# Reshaping a nanobody against a bacterial phosphopantetheine-binding protein

The target is a bacterial phosphopantetheine-binding protein: MQQNKELVRAFFGRFFETGNLTDDLDIFKAGFVNSLFAMQLIGWIEKNFSTTVSDEDLNLANFNSVNAIANFIERKGV

The starting nanobody, numbered sequentially along its chain, is: QVQLVESGGGLVQSGDSLRLSCTASGRDFSIYFMGWYRQAPGKRRELVADINSNGNIYYADSVKGRFTISRDNTKDTVYLQMNSLKPEDTAVYYCNAIDYSNFKPYWGKGTQVTVSS

Modelled complex:
Amino acid sequence: MQQNKELVRAFFGRFFETGNLTDDLDIFKAGFVNSLFAMQLIGWIEKNFSTTVSDEDLNLANFNSVNAIANFIERKGV
Amino acid sequence: QVQLVESGGGLVQSGDSLRLSCTASGRDFSIYFMGWYRQAPGKRRELVADINSNGNIYYADSVKGRFTISRDNTKDTVYLQMNSLKPEDTAVYYCNAIDYSNFKPYWGKGTQVTVSS
Repeated sequence: MQQNKELVRAFFGRFFETGNLTDDLDIFKAGFVNSLFAMQLIGWIEKNFSTTVSDEDLNLANFNSVNAIANFIERKGV
Repeated sequence: QVQLVESGGGLVQSGDSLRLSCTASGRDFSIYFMGWYRQAPGKRRELVADINSNGNIYYADSVKGRFTISRDNTKDTVYLQMNSLKPEDTAVYYCNAIDYSNFKPYWGKGTQVTVSS
């Protein structure tokens, strides 16, 4: 869980400043991300955690914060 | 299912302006991002500008101060005003939309912009 959060924060850092980012902040609602980020996030999760993001998994609530993504990854068992 | 129709491309001289527009249509979709990518021959497609449903805007460094993106959510239309065009801006410009509900990217067919020196 904590290691996954650190990996997620490192990925976010490729796109925006994360120094004051809380784990629960909704990065889409906050306006931190662009369309390129949105398209690359799903691919990065699949590759970095060796998992598949299904159509049923594609819900903004699964991916809109550090906590959301970390919890999603834990539910997929990786 | 979202369909994107672009217009406004053409051949212009360095220093000229063009305005691109793109209209999204389709049933029961919530578009989060609308924007513009471009691809020059032999190059990767690159993000030029986008705007989300909250009005947050991104510009690539190469176009800041020259290009302006705007969005009319009542018509699901995005505009790109391109001022002070340079030969480096020559590319096919693609409208892009990203749906809230499934993170699927949608692409237009593209419109050619050619800037001669």

All structures here, and all verdicts on whether a change helps, harms or preserves binding, are computed rather than measured.

## CDR1 and CDR3

Q: What does D28I, which trades a charge for a hydrophobic side chain in the binder's CDR1, do to the starting design?

A: The mutant ranks about the same, so the starting design remains the template, the best design so far on which each mutant is built. Neither Asp28 nor Ile28 makes lasting contact with the target.

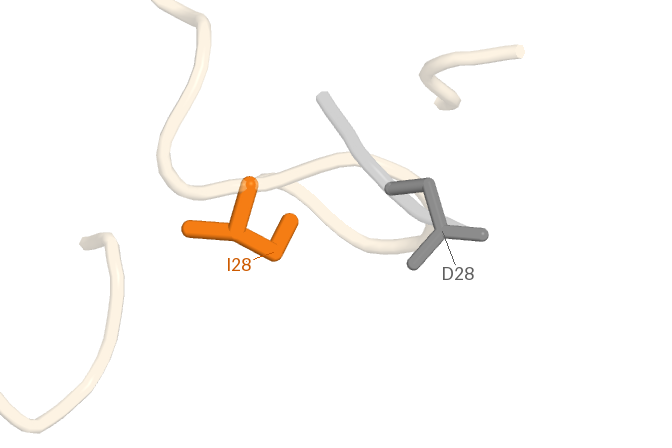
D28I, with the old binder laid onto the new pose, shows the old side chain in gray and the new in orange, while target residues, otherwise blue, are too distant to draw. Throughout, dashed lines are the polar contacts of just the one model drawn; some don't hold up in repeat predictions, and the text doesn't count them.

Q: How does F103M, in CDR3, compare?

A: It ranks level with the template and is not kept. The binder's Phe103 nestles against target Phe28, Ile42, Leu60 and Phe63. Methionine keeps target Phe28 and Leu60, loses the others and picks up Ala38, so a flexible hydrophobic chain seems a fair substitute in this greasy patch.

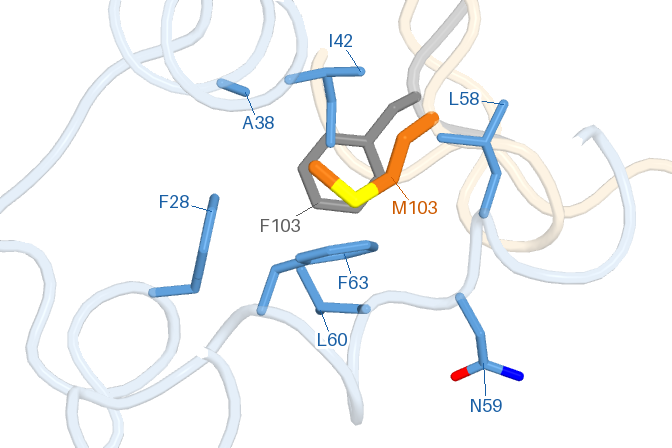
F103M is shown among target residues including Phe28, Ala38, Ile42, Leu60 and Phe63.

Q: What about P105F, further along the same loop?

A: The ranking holds steady, and the template keeps its proline. The binder's Pro105 rests against target Met39. Phenylalanine does too and also reaches target Ala38, but the added contact brings no evident benefit.

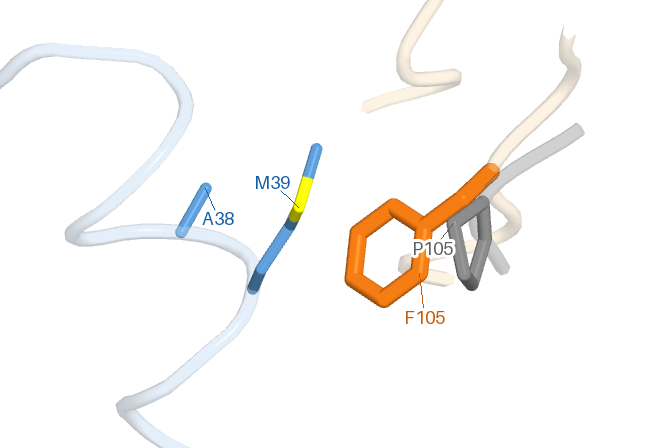
P105F appears beside target Ala38 and Met39.

Q: What happens with Y32R in CDR1?

A: This mutant ranks much like the template and is set aside. The binder's Tyr32 lies against target Phe28 and hydrogen-bonds to its backbone, whereas arginine finds no stable partner. The tyrosine's contacts apparently contribute little on balance.

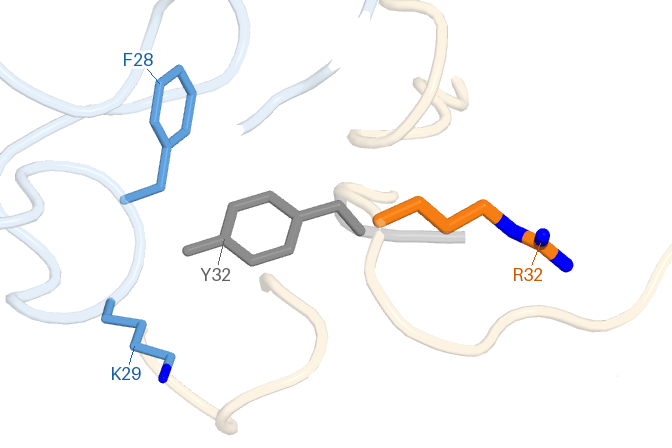
Y32R is drawn with target Phe28 and Lys29.

Q: How do the CDR3 changes N96I, D99F and S101E fare together?

A: The mutant ranks better, and all three changes enter the template. The binder's Asn96 only grazes target Ser35 and Met39, while Ile96 settles against Met39, a natural partner for a hydrophobic side chain. Position 99 has no lasting contact before or after, and Glu101 skims target Leu58 and Asn59 where serine skims only Leu58.

Elsewhere, new backbone-to-backbone hydrogen bonds join binder Tyr100 to target Leu60 and binder Phe103 to target Leu58, and binder Tyr32 gains a bond to the backbone of target Lys29. Binder Phe33 and Ile98 let go of target Ala38 and Met39, respectively. The loop may be seated more favorably, but no single change can take the credit.

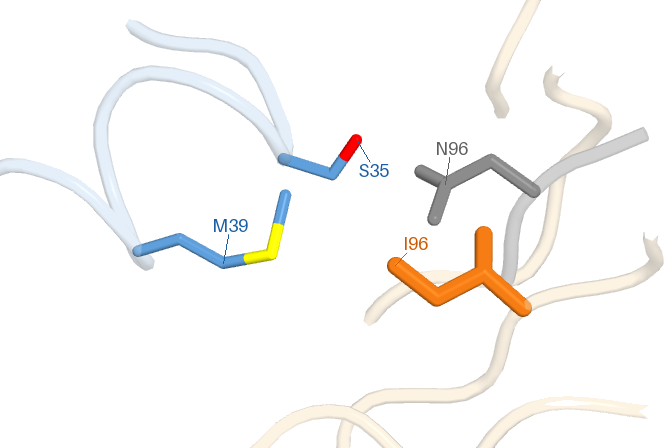
N96I is shown next to target Ser35 and Met39.

Q: Where do I98H, E101L and F103M, all in CDR3, take this template?

A: Together they rank worse and are dropped. His98 contacts target Met39 where Ile98 contacts target Ser35, and Leu101 stays as peripheral as the glutamate. Met103 preserves the backbone bond to target Leu58 but gives up packing with target Ile42, Leu58 and Asn59. Binder Tyr32 also loses its bond to target Lys29. Thinner packing or the more polar histidine could be responsible, though F103M alone is neutral in the starting design.

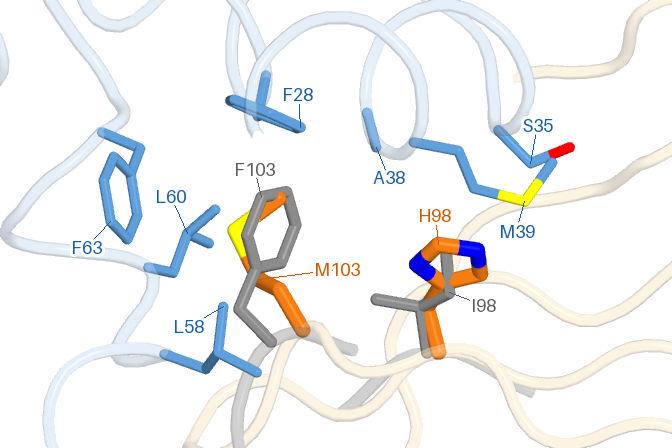
F103M and I98H appear with target residues including Phe28, Ser35, Met39, Leu58 and Leu60.

## Around the target's Ser35 and Phe28

Q: What does D50T do in CDR2?

A: It ranks far worse, so Asp50 stays. This binder aspartate sits against target Asn34 and hydrogen-bonds to both the backbone and the side chain of target Ser35. A carboxylate suits such a spot at the start of a helix, where backbone NH groups need partners. Threonine, shorter and uncharged, probably cannot do the same job, and the mutant cannot be placed reliably on the target.

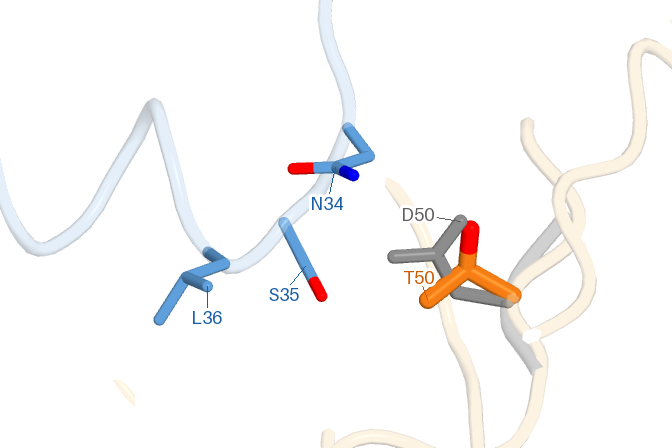
D50T, with the mutant laid onto the template's pose, is shown by target Asn34, Ser35 and Leu36.

Q: How does the binder respond to Y32R and F33E in CDR1, combined with I96L in CDR3?

A: The combination ranks far worse and is discarded. In the template, binder Tyr32 engages target Phe28, Lys29 and Leu60, binder Phe33 covers target Phe28, Asn34 and Ser35, and binder Ile96 meets target Met39. The mutant has no trustworthy pose, so its contacts are unknown. Putting a charge in place of the Phe33 ring is a plausible culprit, since Y32R is tolerated earlier, but this mutant does not isolate it.

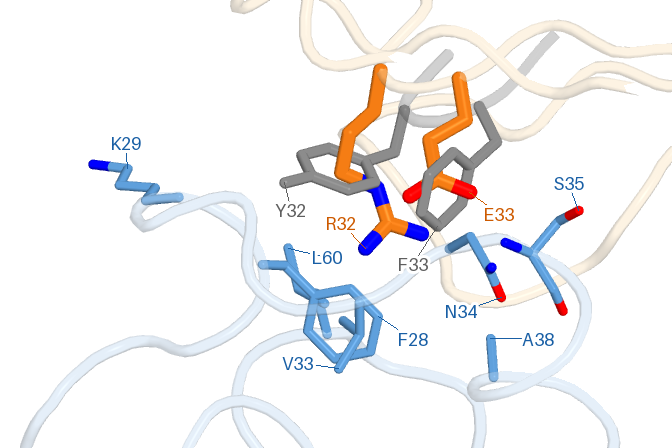
F33E and Y32R are drawn with target residues including Phe28, Lys29, Asn34, Ser35 and Leu60.

Q: And D50N, which turns the CDR2 acid into its amide?

A: This also ranks far worse, leaving the template as it is. Asparagine is almost the same shape as aspartate, yet the binder goes from hydrogen-bonding with target Ser35 to having no convincing placement. Taken with D50T, this suggests that the site needs the carboxylate itself, with its charge and its paired acceptor oxygens.

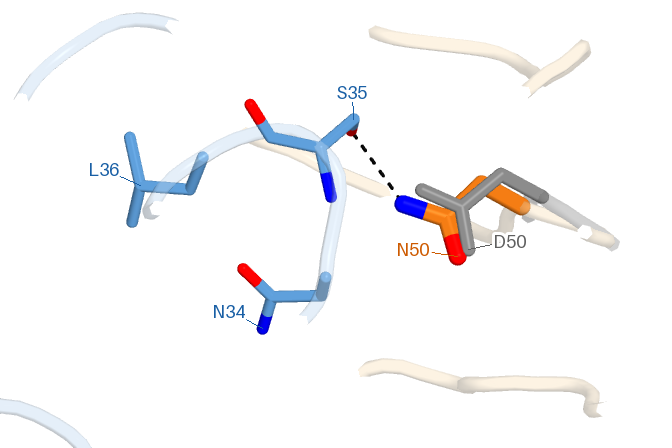
D50N is pictured beside target Asn34, Ser35 and Leu36.

## CDR1 and the target's Phe28

Q: What comes of Y32L?

A: The mutant ranks better and becomes the template. Binder Leu32 keeps the tyrosine's packing with target Phe28 and Leu60 while giving up the hydrogen bonds to the backbone of target Phe28 and Lys29. Next door, binder Phe33 gains contact with target Val33. A compact hydrophobic side chain may fit this nonpolar surface more comfortably, and, as with Y32R, the tyrosine's hydrogen bonding looks dispensable.

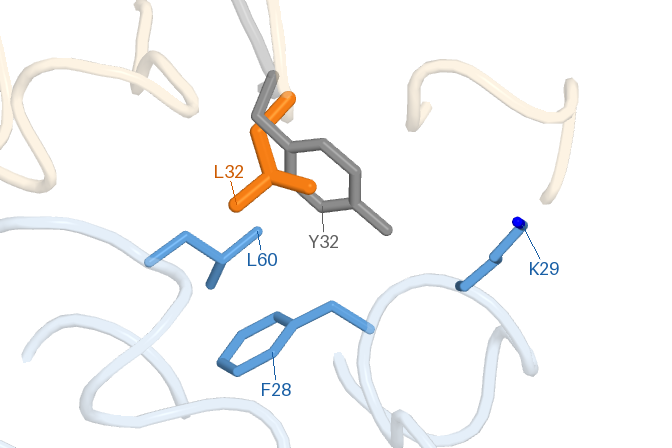
Y32L is shown with target Phe28, Lys29 and Leu60.

Q: How does D28I do on the current template?

A: This time it ranks better, and Ile28 is carried forward. Neither the old nor the new binder residue holds a contact with the target, so the contacts do not explain the gain. A change that is neutral in one background can matter in another.

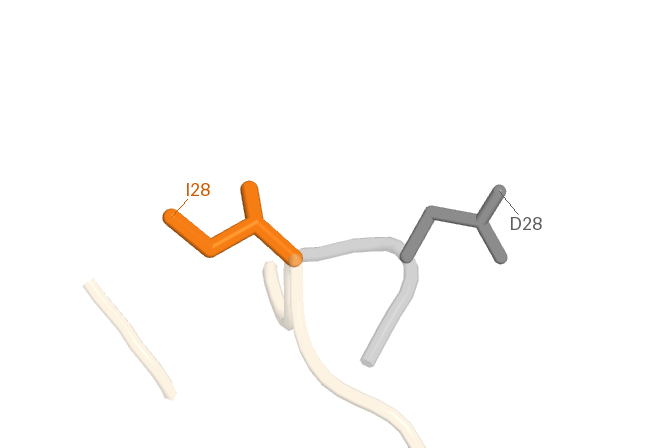
D28I is shown with no target residue near enough to draw.

Q: What is the effect of F33G?

A: The mutant ranks far worse and is rejected. Binder Phe33 lies across target Phe28, Asn34 and Ser35, and with glycine no dependable complex emerges. Removing the ring probably leaves a gap in the interface, and it may loosen the loop too.

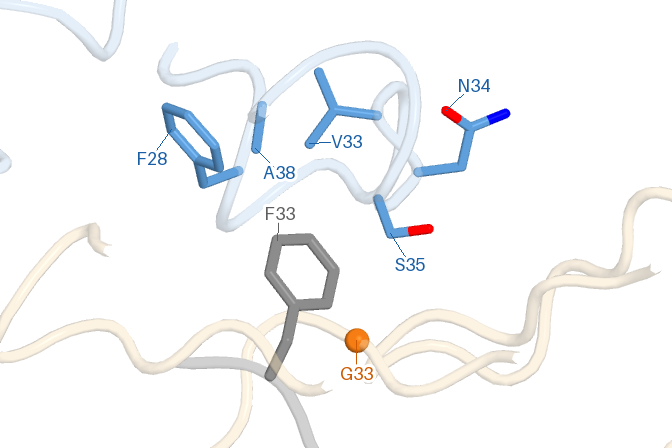
F33G appears with target Phe28, Val33, Asn34, Ser35 and Ala38.

Q: What about F33T at the same position?

A: It too ranks far worse, and Phe33 stays. Of the ring's partners, threonine retains only target Ser35. Binder Leu32 loses target Leu60, framework Leu47 loses target Asn34, and binder Asn56 trades packing against target Gly31 for a hydrogen bond to its backbone. The broad ring seems to support its neighbors' contacts as well as making its own.

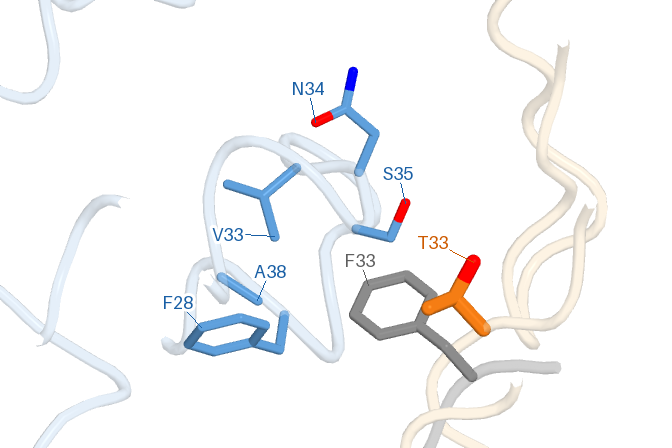
F33T is drawn with target Phe28, Val33, Asn34, Ser35 and Ala38.

## CDR3, from the target's Met39 to its Leu60

Q: How does P105W compare with the template?

A: It ranks worse and is not adopted. Tryptophan keeps the proline's contact with target Met39 and adds Ile42, while binder Asp50 gains packing with target Ser35. However, the backbone bonds from binder Tyr100 and Phe103 to target Leu60 and Leu58 disappear, as does the contact of binder Asn56 with target Gly31. Since phenylalanine is tolerated here in the starting design, the larger ring may be disturbing a backbone pairing that the starting design lacks.

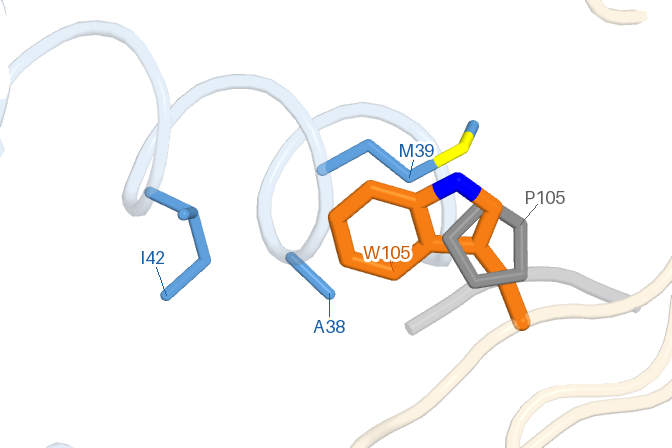
P105W is shown beside target Ala38, Met39 and Ile42.

Q: What does F103P do?

A: The mutant ranks far worse, so the template keeps Phe103. That residue touches target Phe28, Ala38, Ile42, Leu58, Leu60 and Phe63, while proline reaches only the leucines. Proline also has no backbone NH, and the hydrogen bond to target Leu58 is lost. Binder Leu32, Phe33 and Lys104 shed contacts too, although Asp50 gains packing with target Ser35. Methionine has both reach and an NH, which may explain why it is tolerated earlier.

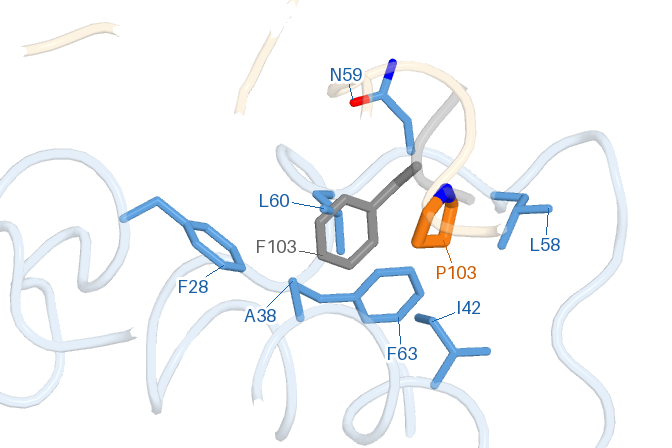
F103P appears among target residues including Phe28, Ile42, Leu58, Leu60 and Phe63.

Q: And N102R, one position earlier?

A: This mutant ranks better, and Arg102 joins the template. Asparagine and arginine both merely brush target Leu58, so the contacts offer no explanation for the improvement.

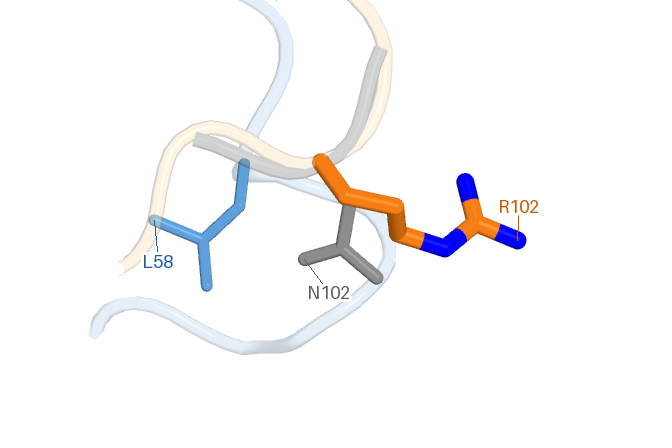
N102R is pictured with target Leu58.

## The CDR2 rim and CDR3

Q: What follows from N54L and N56L in CDR2, together with E101L in CDR3?

A: The trio ranks far worse, and none is kept. Binder Asn54 hydrogen-bonds to the backbone of target Lys29, whereas Leu54 can only lean against that residue. Binder position 56 goes from grazing target Lys29 and Gly31 to grazing Gly31 alone, and position 101 remains marginal. Binder Arg102 gains a backbone bond with target Leu58 and Asp50 gains packing with target Ser35, while Phe103 loses target Asn59. The lost Asn54 bond and greasy side chains with little to bury against may both cost something, but their effects cannot be separated.

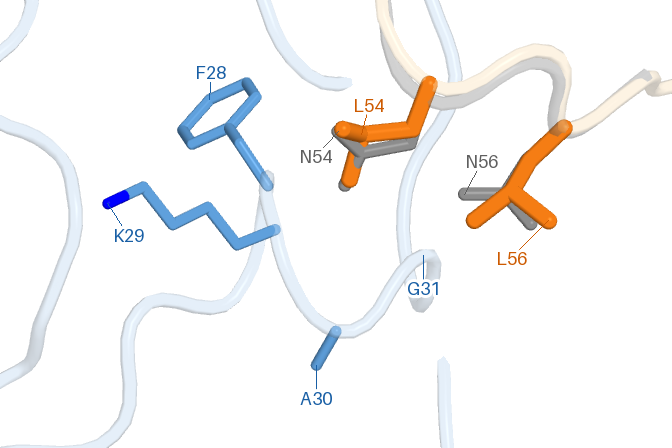
N54L and N56L are shown with target Phe28, Lys29, Ala30 and Gly31.

Q: How does I98W in CDR3 turn out?

A: It ranks far worse, and Ile98 remains. The isoleucine sits against target Ser35, while tryptophan contacts target Ala38 and Met39 instead. Binder Ile96 and Pro105 both lose their hold on target Met39, and the salt bridge from binder Lys104 to target Asp55 breaks. The bulky ring appears to crowd out its neighbors.

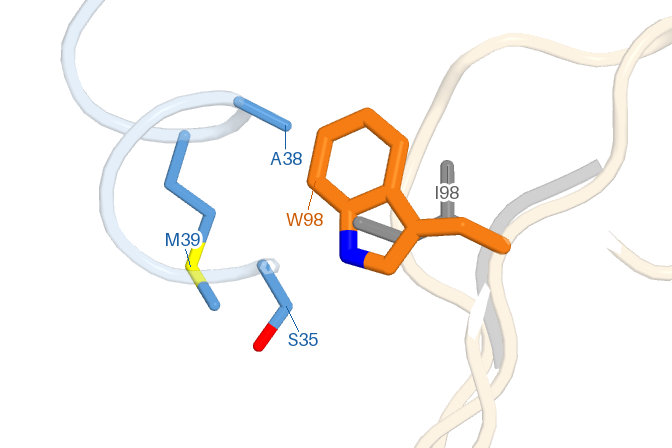
I98W is drawn beside target Ser35, Ala38 and Met39.

## The whole interface

The best design carries D28I, Y32L, N96I, D99F, S101E and N102R. It ranks far better than the starting design, and its interface is predicted with confidence.

Its sequence is: QVQLVESGGGLVQSGDSLRLSCTASGRIFSILFMGWYRQAPGKRRELVADINSNGNIYYADSVKGRFTISRDNTKDTVYLQMNSLKPEDTAVYYCIAIFYERFKPYWGKGTQVTVSS

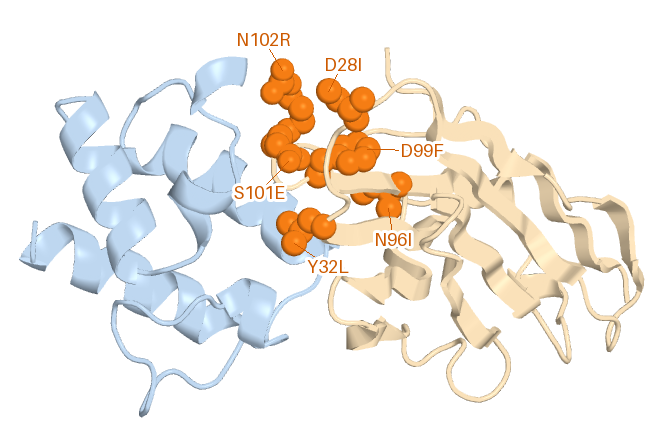
The final complex shows the target in pale blue and the binder in pale orange, with side chains that differ from the start as orange spheres.

The predictions favor a binder with a polar anchor surrounded by hydrophobic packing. The anchor is a carboxylate at binder position 50, hydrogen-bonded to target Ser35. Framework Tyr37 also bonds to target Ser35 and the backbone of Leu36, though no mutant tests it. Nearby, the target's Phe28 is best served by a broad ring at binder position 33 and a leucine at 32.

In CDR3, the predictions favor a large hydrophobic residue at 103 for the patch around target Phe28, Ile42, Leu60 and Phe63, along with backbone pairing to target Leu58 and Leu60. Moderately sized nonpolar residues, the binder's Ile96, Ile98 and Pro105, suit the helix bearing target Ser35 and Met39. Binder Ile28 and Arg102 help for reasons the contacts do not reveal.

The changes to avoid, by these predictions, are neutralizing the binder's Asp50, shrinking its Phe33, placing proline at 103 and forcing tryptophan into 98 or 105. Replacing the polar rim at 54, 56 and 101 with leucines all at once is disfavored as well.